Side-chain substitutions in a nanobody designed against a STAS domain

The target is a STAS domain-containing protein from Pseudomonadaceae, and the sequence shown may be just one domain of it. The site spans one face of a helix, the strands beside it and their adjoining loops. The binder is a 114-residue nanobody, with residues numbered sequentially along each chain rather than by an antibody scheme.

Target sequence: MSCEIDVVAEGRASLVGELCVFHAAELKPRLLALATSAGEQEIDLAQVSEVDTAGVQLLLLAQREAAGAGGRLRYVNHSAPVLEALTLLNLAAELGDPASIAVEEGAPL

Starting nanobody: QVQLVESGGGLVQAEGSLRLSCLVSGDISSFYSIGWYRQAPGKQREFVARIYSFGDTVYADSVRGRFTISKDNSKKTLYLQMGSLQPEDTAVYYCRLARRGSYWGQGTQVTVSS

Computed backbone of the complex, before any changes:
């Protein structure tokens, strides 16, 4: 199953499905369009069923691209798979507790 | 350089319908989204509807169910079908194309009389 974007309202969308390397190339242009079009964008992750490191990197890329376009992208309602992946990344990078992440997690400069 | 030209505005009575067009010209290779905004007298410009490059549409709550956005890629034209128009829909309507920044048209006036 791929990962789909469900646009709920202006500036609000959900990701649904598997945010994994196998789908990242298809998802990337769609996510970037979402991230940069509304100025302020909120993306709900509650229905992300799986995620790998490529998926996490894509989420980070989208936040950076939104900021570069003069906007802001926030991720909310992280599902258990997303929290687990961020926890692994945080331990490898020695970052804080991912359970408290609600905005702008892991955005590099 | 991308240019956007709106047309189709005018005077219409309440409960009427109107179809706006936005011709996209110039050099376009790809874009993230294209949509409509409007600005009523004395108000800030507000979002109306958008089509993303991936095909999804989104509408402001105030127009959902009454307006339909569509596009014709072969004619490089964006449309806004406006139905059940009310005096509150009176505004200058602008076409916007989002790529790395925003490109705006000059706007077309829509006036809905009671």
């Amino acid at each position: 199953m791929s990962c789909e974007i469900d646009v709920v309202a202006e500036g609000r969308a959900s990701l649904v499905g598997e945010l994994c390397v196998f789908h990242a190339a298809e998802l990337k242009p769609r996510l970037l369009a979402l991230a940069t079009s509304a100025g302020e964008q909120e993306i709900d992750l509650a229905q992300v069923s799986e995620v790998d490191t490529a998926g996490v990197q894509l989420l980070l890329l989208a936040q950076r691209e939104a900021a570069g376009a003069g906007g802001r992208l926030r991720y909310v309602n992280h599902s258990a798979p997303v929290l687990e992946a961020l926890t692994l990344l945080n331990l490898a990078a020695e970052l804080g507790d991912p359970a408290s992440i609600a905005v702008e997690e892991g955005a590099p400069l | 350089q991308v240019q956007l030209v709106e047309s189709g505005g005018g005077l219409v009575q309440a409960e009427g319908s109107l179809r706006l067009s936005c011709l996209v010209s110039g050099d376009i290779s790809s874009f993230y989204s294209i949509g409509w905004y409007r600005q009523a007298p004395g108000k800030q410009r507000e979002f109306v509807a958008r089509i993303y490059s991936f095909g999804d549409t989104v509408y402001a709550d105030s127009v959902r169910g009454r307006f339909t956005i569509s596009k014709d890629n072969s004619k490089k034209t964006l449309y806004l079908q406006m139905g059940s128009l009310q005096p509150e829909d009176t505004a200058v309507y602008y076409c916007r194309l989002a790529r790395r920044g925003s490109y705006w048209g000059q706007g077309t006036q829509v006036t809905v009389s009671s």

The target's helix presents Pro29, Arg30, Leu32, Ala33, Leu34, Thr36 and Ser37. Its strands contribute Ile5, Asp6, Val7, Ala9 and Gln41, and its loops Glu10 and Ala38. All structures and binding outcomes here are computational estimates, and none has been measured. Each variant is built on the reference, the best design so far, and compared with it.

The first variant is F54Y, in the binder's CDR2 loop, where Phe54 rests against the target's Ile5, Val7, Arg30, Ala33 and Leu34. The predicted effect is strongly negative, and no reliable bound arrangement emerges. Tyrosine adds only a hydroxyl, so a likely explanation is that this largely nonpolar patch offers it neither room nor a hydrogen-bond partner.

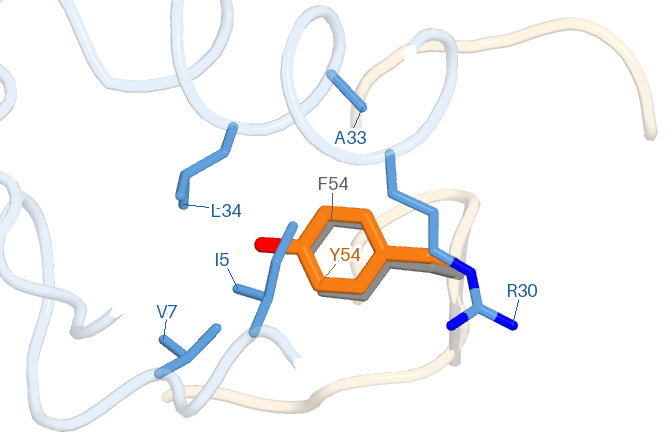
F54Y overlaid on the reference pose near target Ile5, Val7, Arg30, Ala33 and Leu34, with the old side chain gray, the new one orange and target residues blue. Dashes in these pictures mark polar contacts in a single prediction; the text counts only contacts that most of the models share.

Y52W changes another CDR2 aromatic, the binder's Tyr52, which lies against target Val7, Leu34 and Ser37. This variant is far inferior by the score. Its placement on the target is uncertain, perhaps because tryptophan's double ring is too broad for the space between strand and helix.

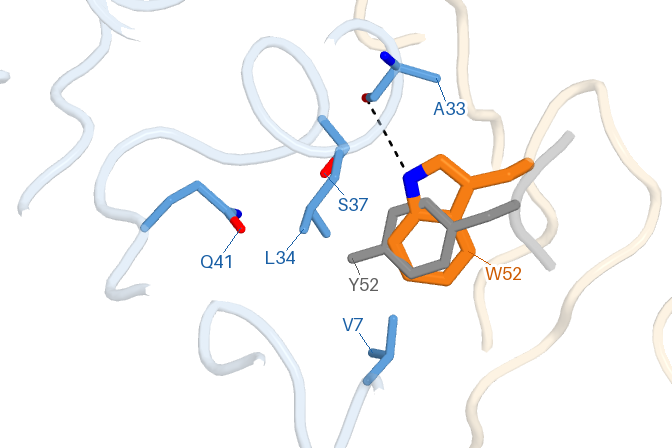
Y52W with target Val7, Ala33, Leu34, Ser37 and Gln41.

In S33T+R50Y, the binder's CDR1 residue Ser33 starts out hydrogen-bonded to target Ser37, while Arg50 in CDR2 forms a salt bridge with target Glu10 and touches Ser37 and Ala38. The pair is expected to hurt badly, and yields no dependable complex. Tyrosine cannot replace arginine's charge, and threonine's extra methyl may crowd its neighbours, but the two effects cannot be separated.

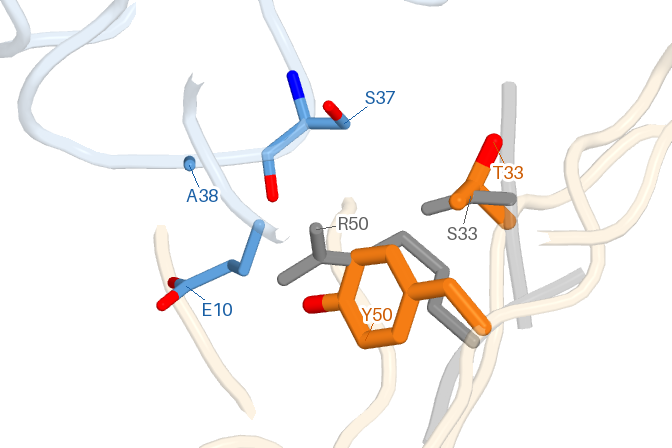
S33T+R50Y with target Glu10, Ser37 and Ala38.

A98P alters the binder's CDR3 at Ala98, which only grazes target Ser37. The prediction is sharply negative, with no convincing docking. So faint a contact hardly explains this. Proline restricts the backbone and lacks an amide hydrogen, so it may distort the loop.

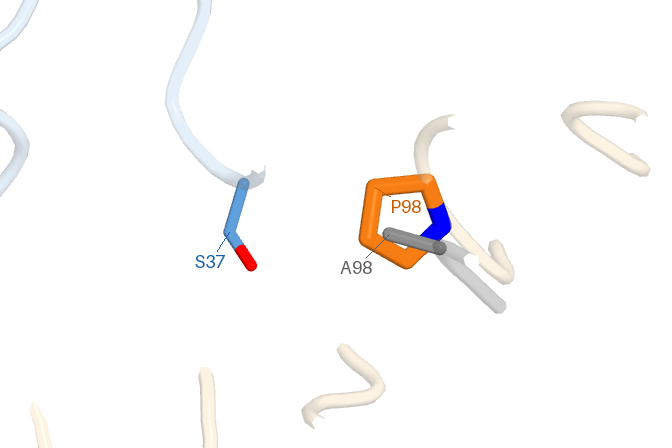
A98P overlaid on the reference pose beside target Ser37.

V58K replaces the binder's Val58, a CDR2 residue lying over target Val7, Ala9 and Glu10. By the score it is much inferior, and its pose is unresolved. Although lysine might seem a natural partner for Glu10, its long, charged chain probably fits this shallow surface less well than compact valine does.

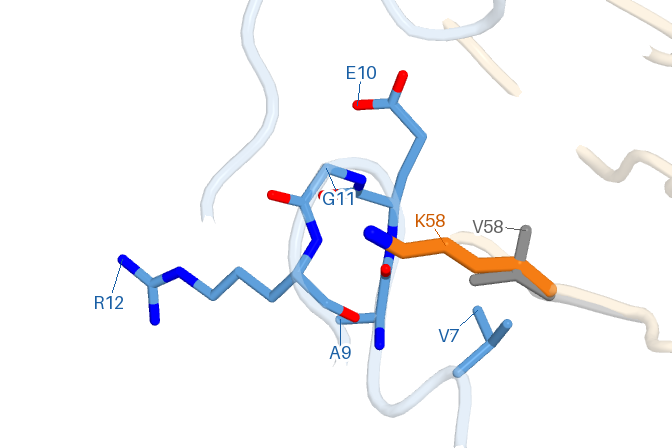
V58K overlaid on the reference pose near target Val7, Ala9, Glu10 and Arg12.

S33T+Y52W combines two substitutions around target Ser37, which hydrogen-bonds to the binder's Ser33 and, with Val7 and Leu34, supports the binder's Tyr52. The predicted effect is heavily negative, and no trustworthy pose results. Y52W alone does similar damage, so threonine evidently offers no rescue, though its own effect remains unknown.

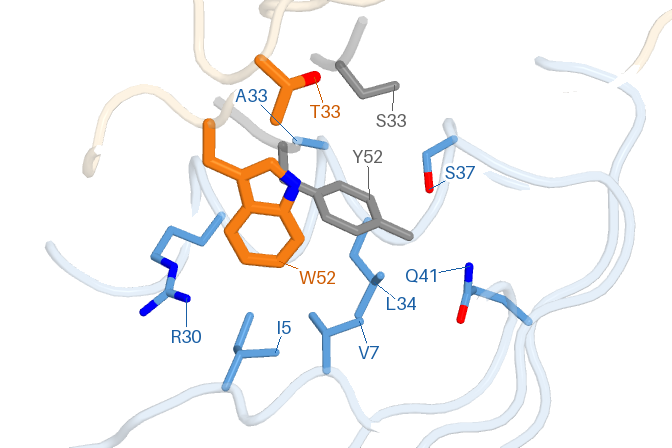
S33T+Y52W with target Val7, Ala33, Leu34 and Ser37.

T57I changes the binder's Thr57, a CDR2 residue that just brushes target Val7. It is expected to help, and becomes the reference. Ile57 makes no consistent contact with the target, so its contacts do not explain the gain. Isoleucine is branched like threonine but nonpolar, and it may steady the binder's own structure between the contacting residues Asp56 and Val58.

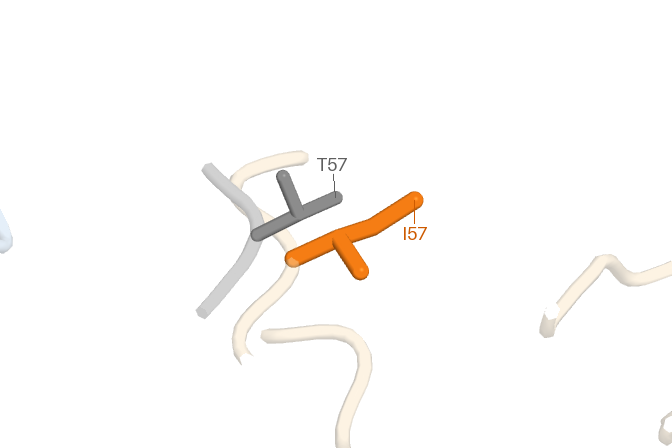
T57I, with no target residue close enough to be drawn.

Y52W is now made with Ile57 in place, where the binder's Tyr52 touches target Ala33 as well as Val7, Leu34 and Ser37. The variant is greatly inferior by the score and again lacks a credible pose. The apparent mismatch of the larger ring persists in this background.

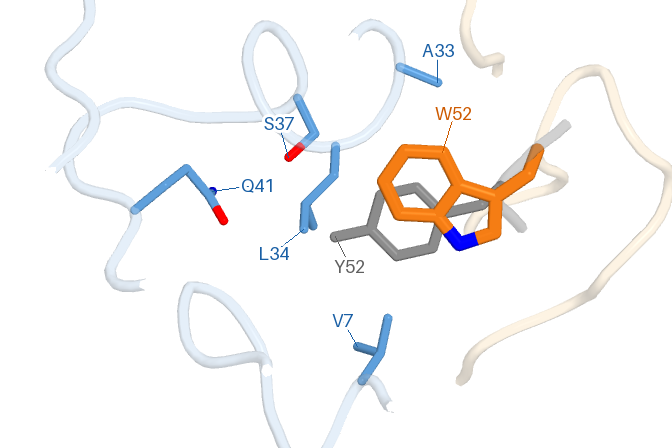
Y52W in the Ile57 background, with target Val7, Ala33, Leu34, Ser37 and Gln41.

Y32G removes the side chain of the binder's Tyr32, which reaches from CDR1 onto helix residues Leu32, Ala33 and Thr36 of the target. A large negative effect is predicted, and the binder finds no well-defined position. Glycine leaves that helix surface uncovered and may also loosen the loop.

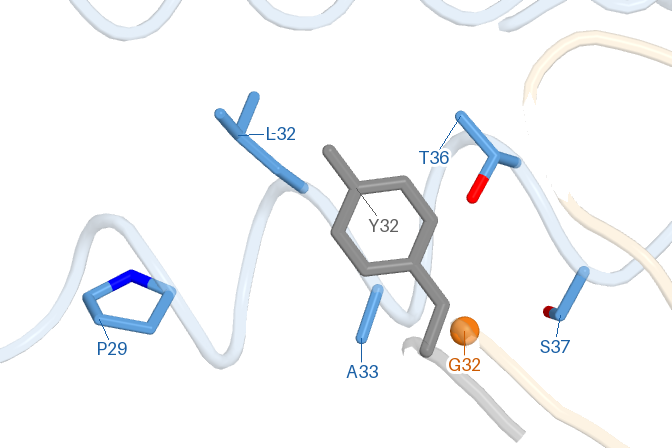
Y32G with target Pro29, Leu32, Ala33, Thr36 and Ser37.

Y52V puts a small, branched side chain where the binder's Tyr52 meets target Val7, Ala33, Leu34 and Ser37. It is expected to hurt severely, with no reliable complex modelled. Valine is hydrophobic but probably too short to span strand and helix. Taken with tryptophan, this suggests that shape matters more here than hydrophobicity alone.

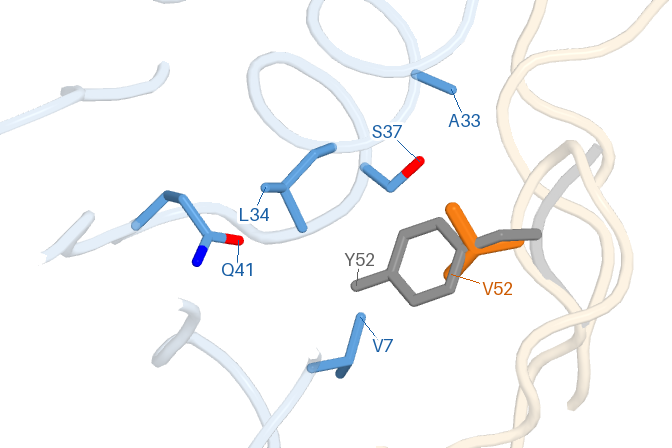
Y52V overlaid on the reference pose near target Val7, Ala33, Leu34 and Ser37.

Y32F takes only the hydroxyl from the binder's Tyr32, keeping the ring that lies on target Leu32, Ala33 and Thr36. The result is far inferior by the score, and its docking is uncertain. Tyr32 has no modelled hydrogen bond to the target, so the contacts leave this unexplained. A polar tip may simply suit this edge of the interface.

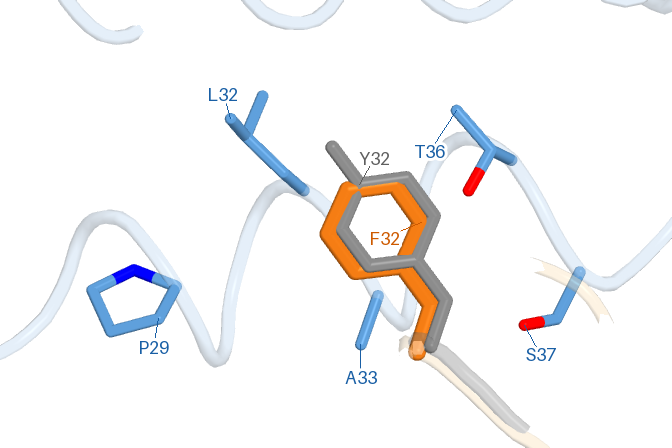
Y32F with target Pro29, Leu32, Ala33, Thr36 and Ser37.

A98H+R99S changes two CDR3 neighbours in the binder: Ala98, in faint contact with target Ser37, and Arg99, in faint contact with target Thr36. The predicted effect is positive, and both substitutions join Ile57 in the reference. His98 sits against target Thr36 and Ser37 and hydrogen-bonds to both the side chain and backbone of Thr36, while Ser99 makes no lasting target contact. Histidine's polar ring plausibly suits the end of a helix, where backbone carbonyls are exposed. Neither substitution is tested alone, however, so the credit belongs to the pair.

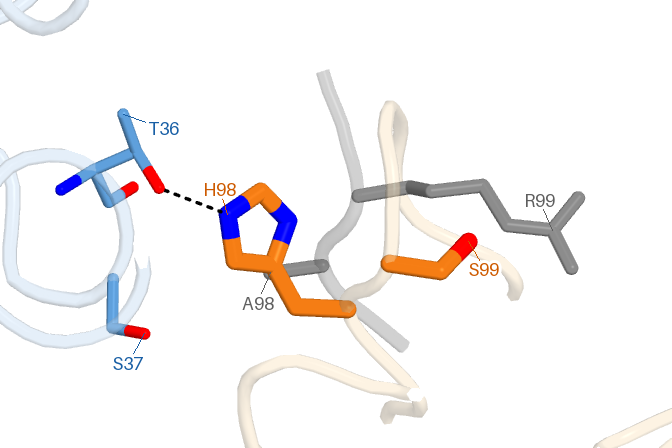
A98H+R99S with target Thr36 and Ser37.

Y32K+V58T acts on both flanks of the site. The binder's Tyr32 now touches target Leu32 and Ala33, and its Val58 covers target Val7, Ala9 and Glu10. The variant is inferior by the score, though less drastically than earlier ones at these positions. Lys32 reaches only target Ala33. Thr58 keeps target Ala9 and Glu10 and gains a hydrogen bond to Glu10, but both it and the binder's Tyr52 lose touch with target Val7. The new bond apparently fails to repay the lost nonpolar packing, although the cost cannot be assigned to either substitution.

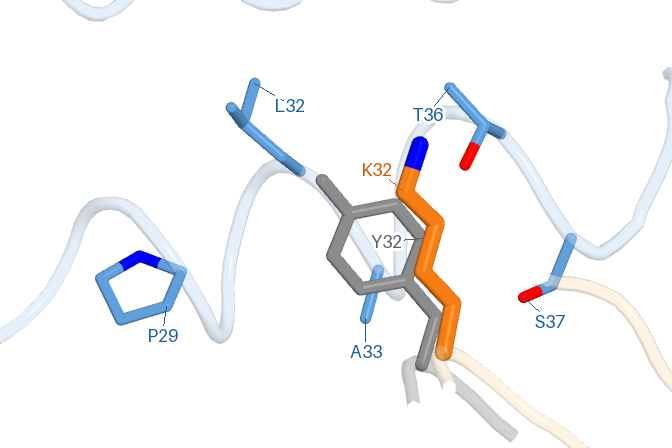
Y32K, from the Y32K+V58T variant, with target Pro29, Leu32, Ala33 and Thr36.

S33H enlarges the binder's Ser33, the hydrogen-bond partner of target Ser37. It is expected to hurt a great deal. His33 does contact target Ala33, Thr36 and Ser37 and bonds to the Thr36 backbone, and the binder's Tyr52 gains a hydrogen bond to Ser37. But the original serine bond disappears, the binder's Arg96 loses its bond to the Ser37 backbone, and its His98 loses both the Thr36 backbone bond and its packing against Ser37. The new ring seems to compete with CDR3 for the same end of the helix. A substitution can add contacts of its own while costing its neighbours more.

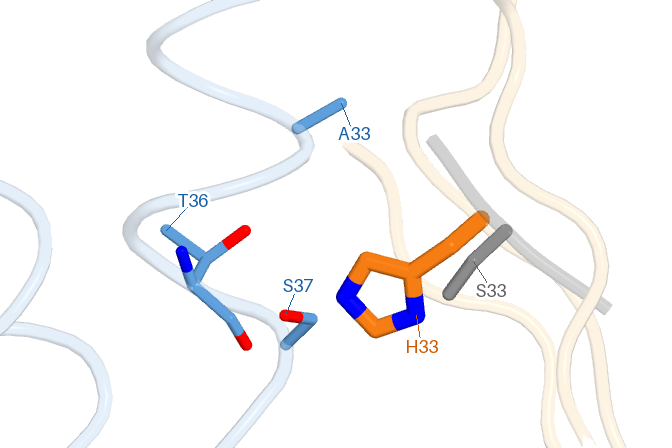
S33H with target Ala33, Thr36 and Ser37.

Y52S trades the ring of the binder's Tyr52, which contacts target Val7, Ala33, Leu34 and Ser37, for a short polar side chain. The predicted effect is strongly negative, and no firm pose appears. Serine retains a hydroxyl but presumably leaves a gap where the ring sat.

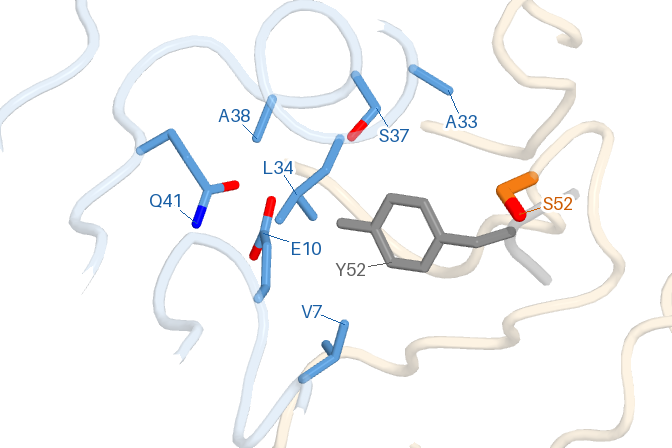
Y52S with target Val7, Ala33, Leu34 and Ser37.

Y52N+S53G replaces that same tyrosine, with its four target partners, along with the binder's Ser53, which skims target Ala33. The pair proves much inferior by the score and cannot be placed with confidence. Asparagine would cover the nonpolar surface poorly, in line with the other small replacements, and glycine may add flexibility. Their separate shares are unknown.

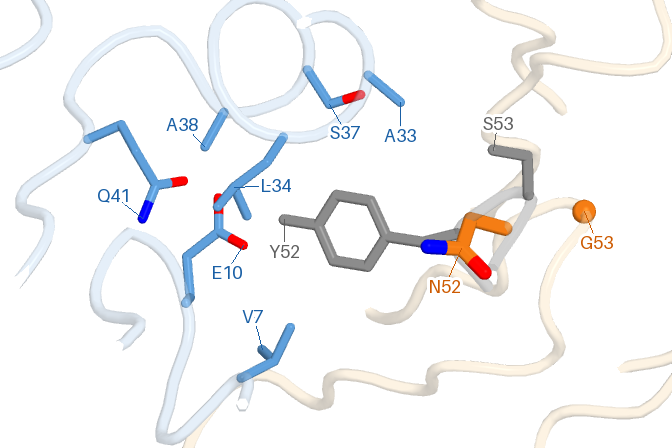
Y52N+S53G overlaid on the reference pose near target Val7, Ala33, Leu34 and Ser37.

F54N+D56I swaps polar and nonpolar character at two CDR2 positions. In the reference, the binder's Phe54 contacts target Ile5, Val7, Arg30 and Leu34, while its Asp56 touches target Val7 and hydrogen-bonds to that residue's backbone. The combination is expected to hurt substantially, and gives no dependable binding geometry. Either change could be responsible: asparagine brings an amide to a greasy patch, and isoleucine's side chain cannot hydrogen-bond to the strand.

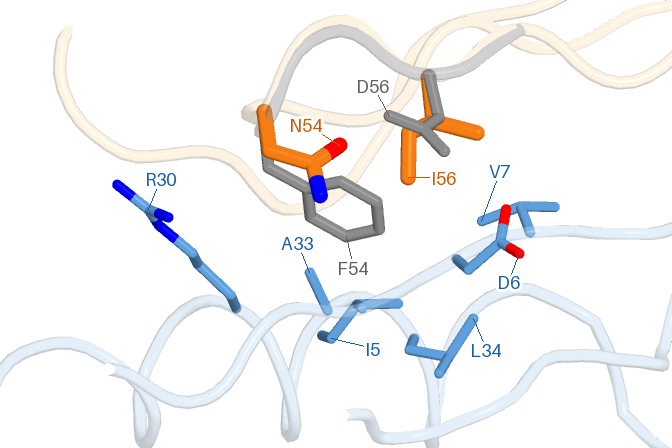
F54N+D56I overlaid on the reference pose near target Ile5, Asp6, Val7, Arg30 and Leu34.

F54M+H98F alters the binder's Phe54, on target Ile5, Val7, Arg30 and Leu34, and its His98, which bonds to target Thr36 and rests against Thr36 and Ser37. The predicted effect is large and negative, with the pose left in doubt. Methionine is hydrophobic but lacks a flat, rigid ring, and phenylalanine cannot make histidine's hydrogen bonds. One or both losses may account for the result.

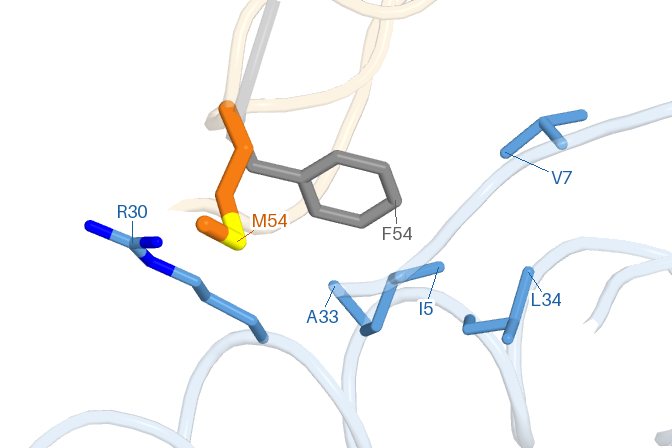
F54M, from the F54M+H98F variant, overlaid on the reference pose near target Ile5, Val7, Arg30 and Leu34.

S33L places a nonpolar side chain where the binder's Ser33 hydrogen-bonds to target Ser37. It is far inferior by the score, and no convincing complex forms in the prediction. Leucine cannot keep the bond and, like histidine, is probably too bulky here.

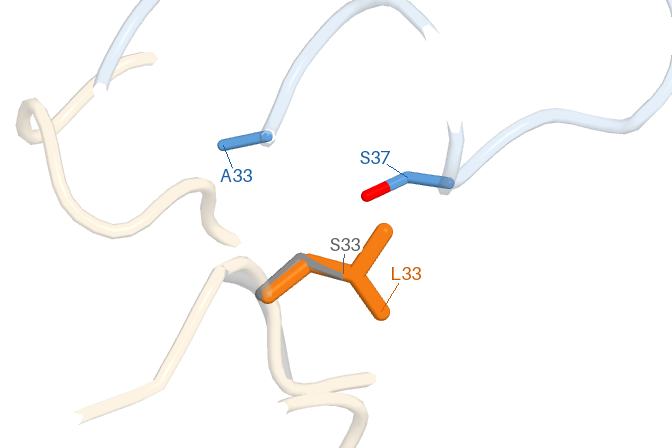
S33L overlaid on the reference pose beside target Ala33 and Ser37.

The best design overall carries T57I+A98H+R99S. It is far superior to the starting nanobody by the score, although its predicted interface is only moderately confident.

Final nanobody: QVQLVESGGGLVQAEGSLRLSCLVSGDISSFYSIGWYRQAPGKQREFVARIYSFGDIVYADSVRGRFTISKDNSKKTLYLQMGSLQPEDTAVYYCRLHSRGSYWGQGTQVTVSS

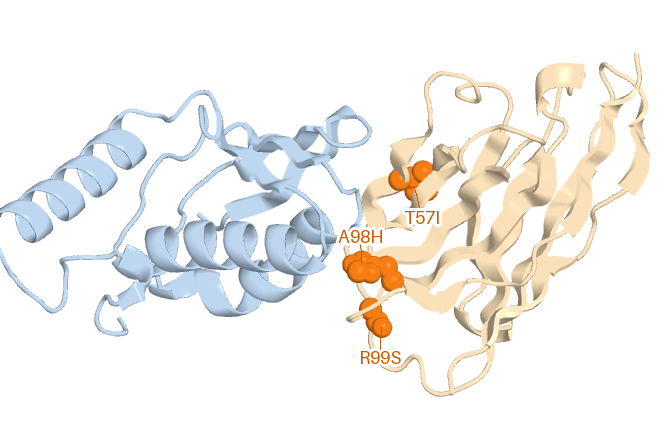
The whole final complex, with the target pale blue, the binder pale orange and side chains that differ from the start as orange spheres.

For the target's nonpolar surface between strand and helix, around Val7 and Leu34, the predictions favor tyrosine at binder position 52 and phenylalanine at 54. Larger or smaller residues at 52, and even an added hydroxyl at 54, are best avoided. They also favor keeping the binder's Tyr32 on the helix and a compact, nonpolar Val58 over the strand.

Around target Thr36 and Ser37, the predictions favor hydrogen-bonding side chains that leave one another room: a small Ser33 on the binder, Arg96 reaching the target backbone, and His98, introduced together with Ser99. Bulk at binder position 33 and proline at 98 are disfavored. The modelled interface also uses the binder's Arg50 to pair with target Glu10, its framework Phe47 to pack against that glutamate, and its Asp56 to bond to the Val7 backbone, though none of these is tested alone. Overall, the predictions favor preserving the closely fitted core and making changes at its margins, such as Ile57 and the CDR3 pair, where the original side chains hardly reach the target.